User: A glutamate sits among hydrophobic side chains on the strands of my target, endoribonuclease YbeY. How does the starting nanobody meet this site?

Target: MKVNIVNEPEKLLSAPQLKKLVQRICRYFAVKKIRNRQMLLKKKELTVVFLSRAEMKTINYQFRKKNKPTDILSFASGDPESLGELLLCLPVLEEQAKRQQHSLQHETAYMLIHGILHLLGYDHELSKAEEQLMFRLQDRCFEEISRLFRSNIQSNST

Starting nanobody: EVQLVESGGGLVQAGESLRLSCAASGSIQDSIIVGWYRQPPGKQREGVAAILPGGGLIYAESVKGRFAISKANAKNTVYLQMNSLRPEDTAVYYCKVSQDDRAYWGQGTQVTVSS

Backbone model:
């Protein structure tokens, strides 16, 4: 899966680091018994776009009639080779990370997992069972990604 | 600075088609978001269709399946194909390009759909 980063933020992760994170999430789900798993095997690219509050508010208002920024939006692509696009608002994620007492990297990784599951057709608003399934998948993926991240940090710093 | 000029508007009957064009004075290849917006009579401007950087397409629910947005980077032009037009599609249509954290708007082209 080729990952394109657009408008990479100055204060999160480098574009190569973000690409590796997204690719690892995709590889994690590609071997699980999940909805539309074949899309992860067949689609060739995924795009992640970072937007300002103003840009996110504009899209959210002009197309979804919600007059406020949000943390993430996900869109299917008209390109058959693309899994889709994830639009993230870093300033909103920063506020969420502060409120939850998490790092920005933690919040961003969790939101990317959430967005990828939406691109695969999960929607926590369809039913209680769908909500529980989706959040369980998110939490399991995040635990795996976090374990590997901690392992790599200790290896590099010792 | 990017200047945008819309064309292709006009008066049509319900059920007919129009194709709008938006010519840009500079390259739109590196634009973050490229789109069409409309302002119906007496109403606020609303989004119609947009192209995201990775080729992702956004449509307003009211136009899904009837309208198609595209761009030709070599011509610095954005298109909106509008099929099965309804009187509710009557509006001034604006092209917008987001580039370098700035938004550029065209002057608009009138589309009028009679019943």
């Amino acid at each position: 899966m080729k990952v394109n980063i657009v408008n990479e933020p100055e204060k999160l992760l480098s574009a190569p680091q973000l690409k590796k994170l997204v690719q690892r999430i995709c590889r994690y789900f590609a071997v699980k018994k999940i909805r539309n798993r074949q899309m992860l095997l067949k689609k060739k690219e995924l795009t992640v776009v970072f937007l300002s509050r103003a840009e996110m508010k504009t899209i959210n208002y002009q197309f979804r009639k919600k007059n406020k920024p949000t943390d993430i939006l996900s869109f299917a692509s008209g390109d058959p080779e693309s899994l889709g696009e994830l639009l993230l608002c870093l300033p909103v994620l920063e506020e969420q990370a502060k409120r939850q007492q998490h790092s920005l990297q933690h919040e961003t990784a969790y939101m990317l997992i959430h967005g990828i599951l939406h691109l695969l057709g999960y929607d926590h608003e369809l039913s209680k069972a769908e909500e529980q399934l989706m959040f369980r998948l998110q939490d399991r993926c995040f635990e795996e990604i976090s374990r590997l991240f901690r392992s790599n940090i200790q290896s590099n710093s010792t | 600075e990017v200047q945008l000029v819309e064309s292709g508007g006009g008066l049509v009957q319900a059920g007919e088609s129009l194709r709008l064009s938006c010519a840009a004075s500079g390259s739109i290849q590196d634009s973050i978001i490229v789109g069409w917006y409309r302002q119906p009579p007496g109403k606020q401007r609303e989004g119609v269709a947009a192209i995201l950087p990775g080729g992702g397409l956004i449509y307003a629910e009211s136009v899904k399946g009837r309208f198609a947005i595209s761009k030709a980077n070599a011509k610095n032009t954005v298109y909106l194909q509008m099929n099965s037009l309804r009187p509710e599609d009557t509006a001034v249509y604006y092209c917008k390009v987001s580039q370098d954290d700035r938004a550029y708007w065209g002057q608009g082209t009138q589309v009028t759909v009679s019943s």

Expert: Every structure and binding verdict here comes from computation, not experiment. That glutamate, target E85, hydrogen-bonds to the backbone of binder G54 and G56 in CDR2. Nearby, binder L52 rests on target F75, E85 and L87, and binder I58 on target F63 and F75. The nanobody's framework meets target Q62 and F63 on a helix.

User: In the binder, do I to R at position 32 and I to L at position 33 give a predicted gain in affinity?

Expert: Yes, predicted affinity improves, and this variant becomes the parent sequence. In CDR1, I32 only grazes the target, whereas R32 forms a salt bridge with target E55. L33 keeps the contact with target I59. The charge pair plausibly helps, but the pose shifts too, and neither substitution is tested alone.

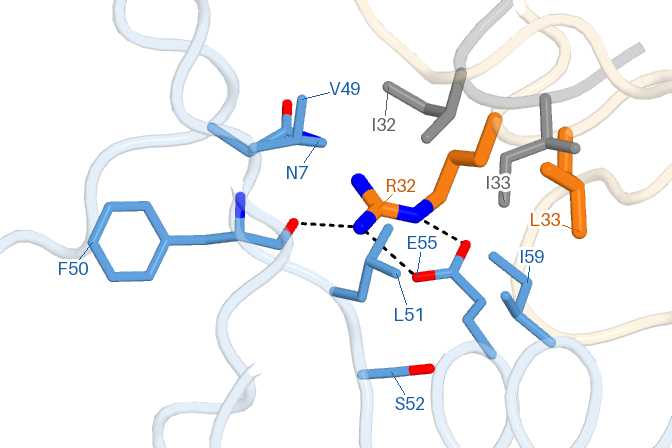
I to R at position 32 and I to L at position 33, old side chains gray and new orange, with target E55 and I59 in blue. Here and below, any dashes link polar atoms that lie close in one sampled model; some don't hold up in repeat predictions, and the text doesn't count them.

User: Does the variant with I to Y at position 58 hold on as well in the model?

Expert: No, it is predicted to hold on far less well. I58 lies against target F63 and F75, while the variant cannot be placed reliably. Tyrosine may be too bulky beside those rings.

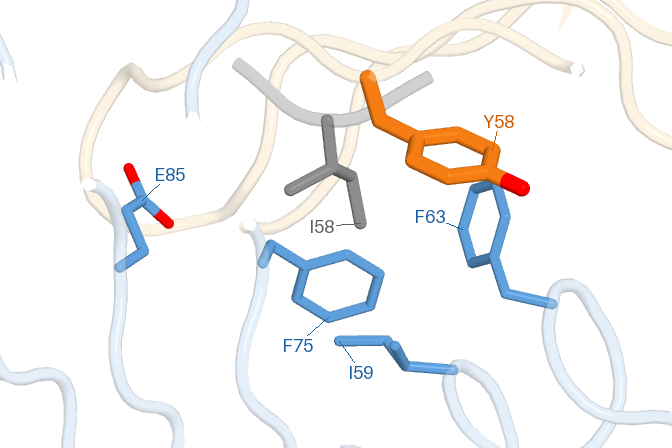
I to Y at position 58, with target F63 and F75.

User: Say whether L to Y at position 33, with K to R at position 96, hurts or helps predicted binding.

Expert: It hurts greatly. In the parent sequence, L33 meets target I59, and K96 in CDR3 brushes target T58. The variant has no dependable pose, so blame cannot be assigned to either substitution.

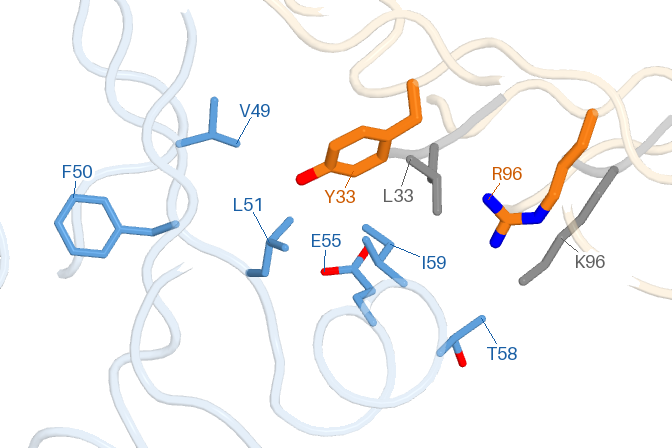
L to Y at position 33 and K to R at position 96, with target T58 and I59.

User: Is modelled binding gained or reduced with I to V at position 58?

Expert: Reduced, and the pose becomes uncertain. Valine is a carbon smaller and may fill the space against target F63 and F75 less well.

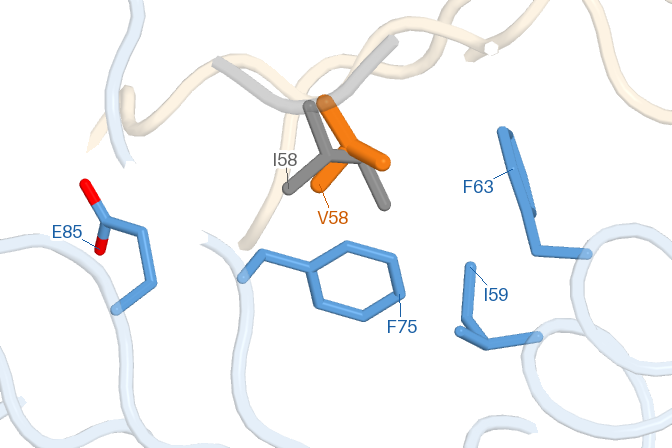
I to V at position 58, with target F63 and F75.

User: Is D to G at position 100 predicted to be a gain-of-affinity substitution?

Expert: Yes, computed affinity improves, and G100 joins the parent sequence. Neither residue at this CDR3 position touches the target consistently, so contacts do not explain the gain.

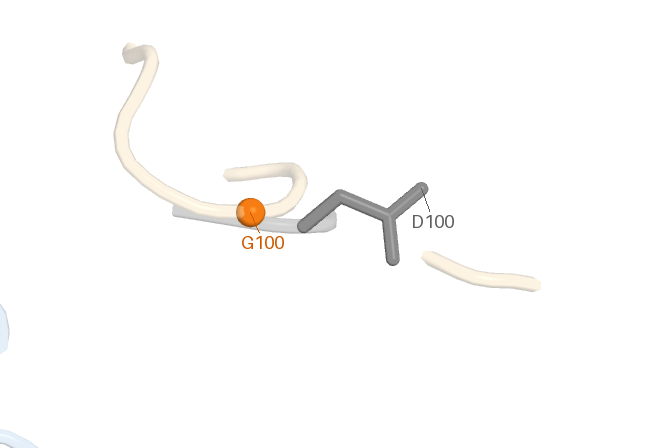
D to G at position 100, with no target residue close enough to draw.

User: With P to I at position 53, is the nanobody expected to hold on as well as before?

Expert: Yes, and even better, so I53 is kept. P53 in CDR2 rests on target V49 and L51, whereas I53 only skims V6, V49 and E85. The pose shifts: binder Y37 gains a hydrogen bond to target Q62 and contact with F63, and binder L52 reaches target F75, while binder I58 leaves target I59. The benefit may come from this resettling.

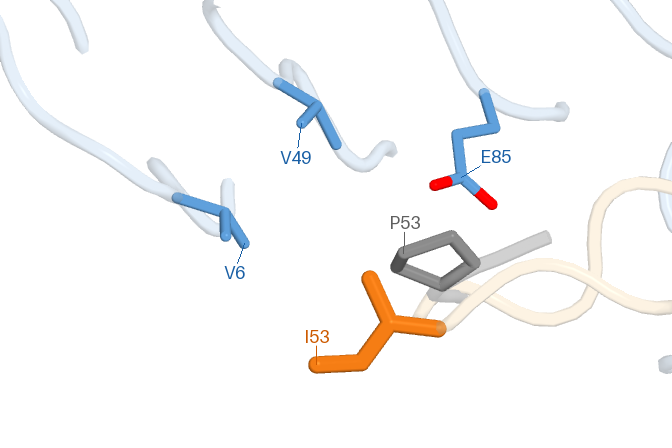
P to I at position 53, the old binder overlaid on the new pose, with target V6, V49 and E85.

User: Does G to Q at position 54 hurt or help computed binding?

Expert: It hurts badly. The G54 backbone hydrogen-bonds to target E85, and the variant finds no convincing placement. The loop may need glycine's flexibility here.

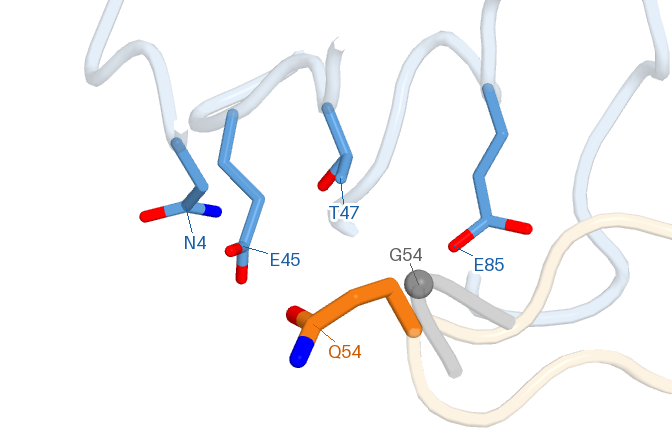
G to Q at position 54, with target T47 and E85.

User: Is predicted binding gained or reduced with I to R at position 53 plus G to Y at position 56?

Expert: Sharply reduced. In the parent sequence, I53 touches the target lightly and G56 bonds to target E85; the variant's pose is unreliable. Crowding of the loop is plausible, but the two effects cannot be separated.

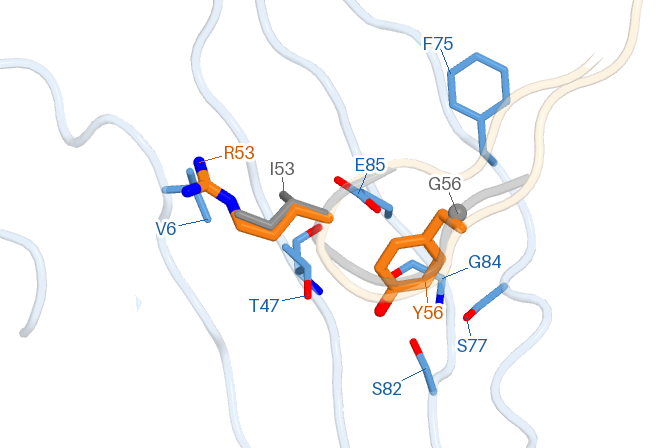
I to R at position 53 and G to Y at position 56, overlaid on the earlier pose, with target V6, F75 and E85.

User: Does G to A at position 56 raise predicted affinity?

Expert: No, it greatly reduces predicted affinity. A56 keeps the backbone bond to target E85 and adds packing against F75 and E85, but binder L57 loses contact with target S77. Even a methyl group may disturb the loop's fit, so added contact need not mean improvement.

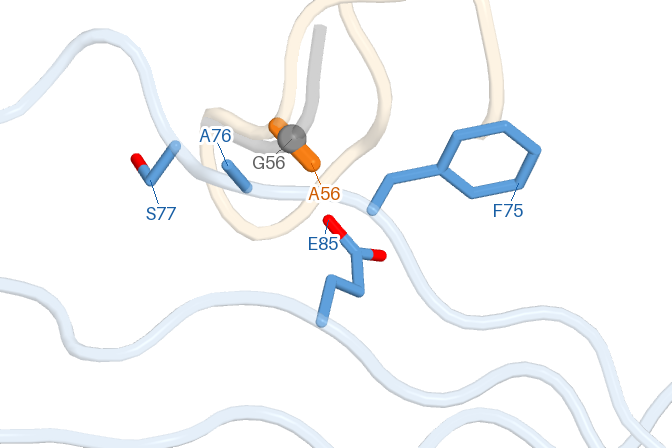
G to A at position 56, with target F75, S77 and E85.

User: Does the variant with S to D at position 98 keep its modelled hold?

Expert: Yes, it is predicted to hold even better, and D98 is carried forward. Neither S98 nor D98, in CDR3, makes a lasting target contact, leaving the cause unclear.

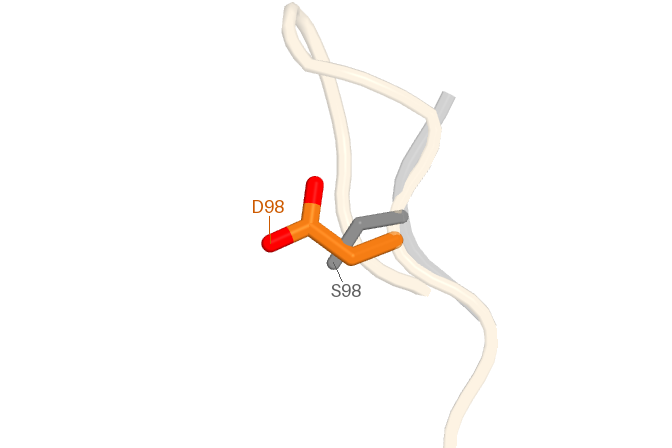
S to D at position 98, with no target residue near enough to show.

User: Say whether L to F at position 52 hurts or helps expected binding.

Expert: It hurts. F52 retains the leucine's contacts with target F75, E85 and L87 and also reaches I59. The larger, rigid ring may suit this space less well.

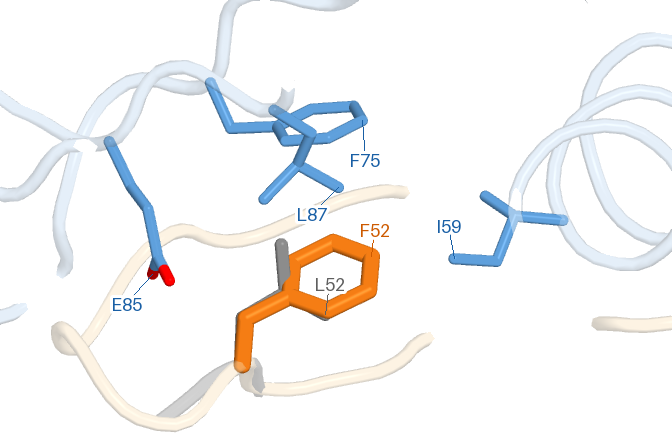
L to F at position 52, with target I59, F75, E85 and L87.

User: Is computed binding gained or reduced with I to E at position 58?

Expert: Greatly reduced, with no trustworthy pose. Placing a charge where isoleucine meets target F63 and F75 probably costs hydration that these rings cannot repay.

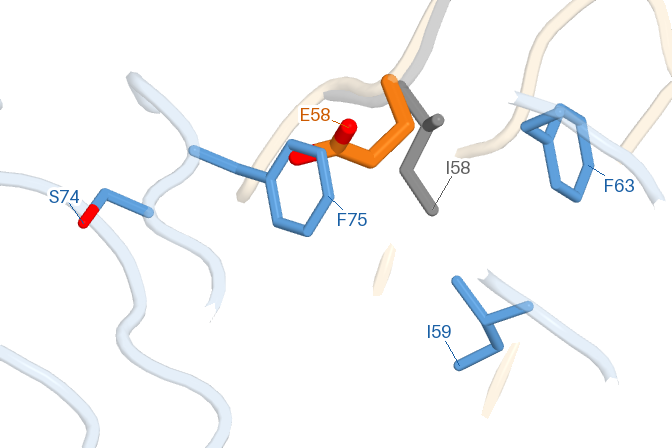
I to E at position 58, overlaid on the earlier pose, with target F63 and F75.

User: Is G to K at position 56 a gain-of-affinity substitution in the model?

Expert: No, predicted affinity falls steeply. G56 bonds to target E85 through its backbone, and although lysine could in principle pair with that glutamate, no reliable pose emerges. As with alanine, room for a side chain seems lacking.

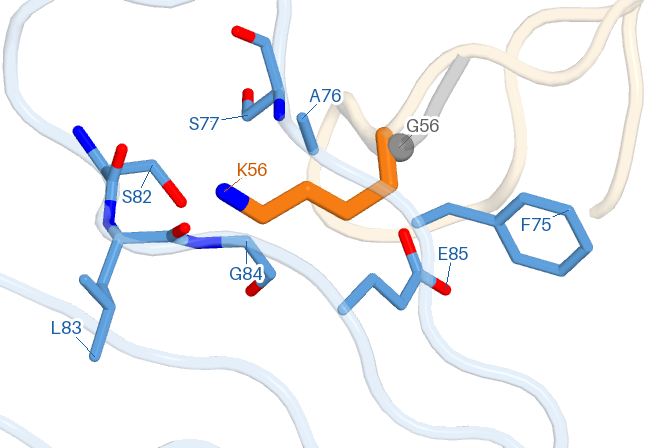
G to K at position 56, overlaid on the earlier pose, with target F75, S77 and E85.

User: With A to L at position 50, is the variant predicted to hold on as well?

Expert: No, far less well. Both residues, at the start of CDR2, lie against target F63, so the contacts alone do not explain it. Leucine may overfill the gap.

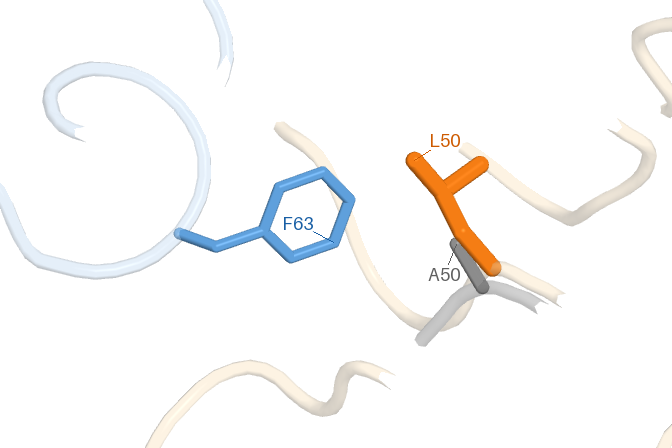
A to L at position 50, with target F63.

User: Does L to Y at position 57 hurt or help modelled binding?

Expert: It hurts. Y57 keeps the backbone pairing with target A76 and contact with G78, but loses S77. Binder G55 also loses its backbone bond to target G78, suggesting that the ring nudges CDR2 away from this target loop.

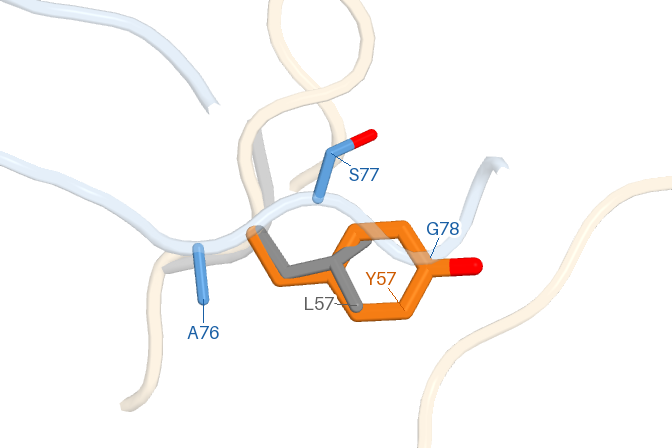
L to Y at position 57, with target A76, S77 and G78.

User: Is predicted binding gained or reduced with K to N at position 96?

Expert: Neither; it is about unchanged, and the parent sequence keeps K96. That lysine just grazes target Q62, while N96 makes no consistent contact. Binder Y37 loses its hydrogen bond to target Q62, apparently at little cost.

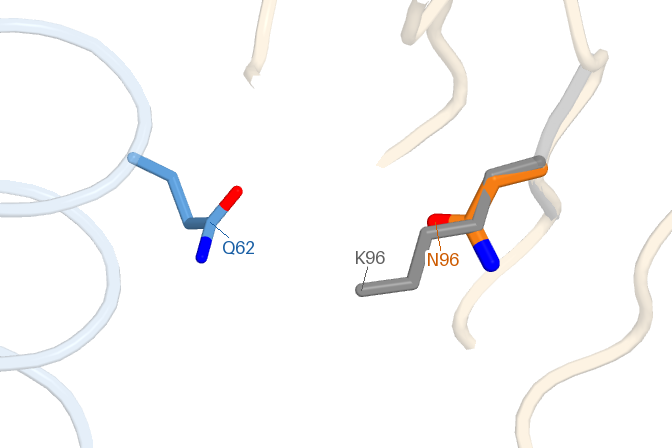
K to N at position 96, with target Q62.

User: Which design comes out best overall, and what does this target want?

Expert: The best design is: EVQLVESGGGLVQAGESLRLSCAASGSIQDSRLVGWYRQPPGKQREGVAAILIGGGLIYAESVKGRFAISKANAKNTVYLQMNSLRPEDTAVYYCKVDQGDRAYWGQGTQVTVSS

It carries R32, L33, I53, D98 and G100, and is predicted to bind far better than the start, with a confidently modelled interface.

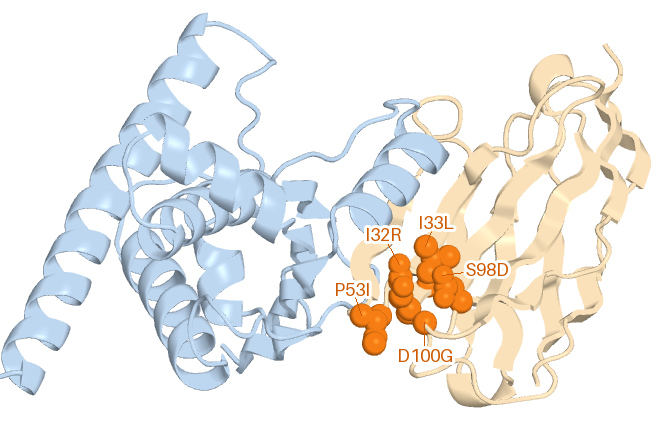
The final complex, target pale blue and binder pale orange, with side chains that differ from the start as orange spheres.

The predictions favor a compact CDR2 that binds through its backbone. Binder G54, G55 and G56 hydrogen-bond to target E85, while binder G55 and L57 pair with the backbone of target G78 and A76, respectively. Around them, the target's hydrophobic patch suits closely sized aliphatic side chains: binder A50 against target F63, L52 against target F75 and L87, and I58 against both rings.

On the target's helix, the favored design sets the positive R32 beside target E55, with framework Y37 and G47 engaging target Q62. I53, D98 and G100 each improve the prediction despite little or no direct contact.

The predictions argue against adding side chains at binder positions 54 and 56, enlarging position 50, placing aromatic rings at 52, 57 or 58, and making position 58 smaller or acidic.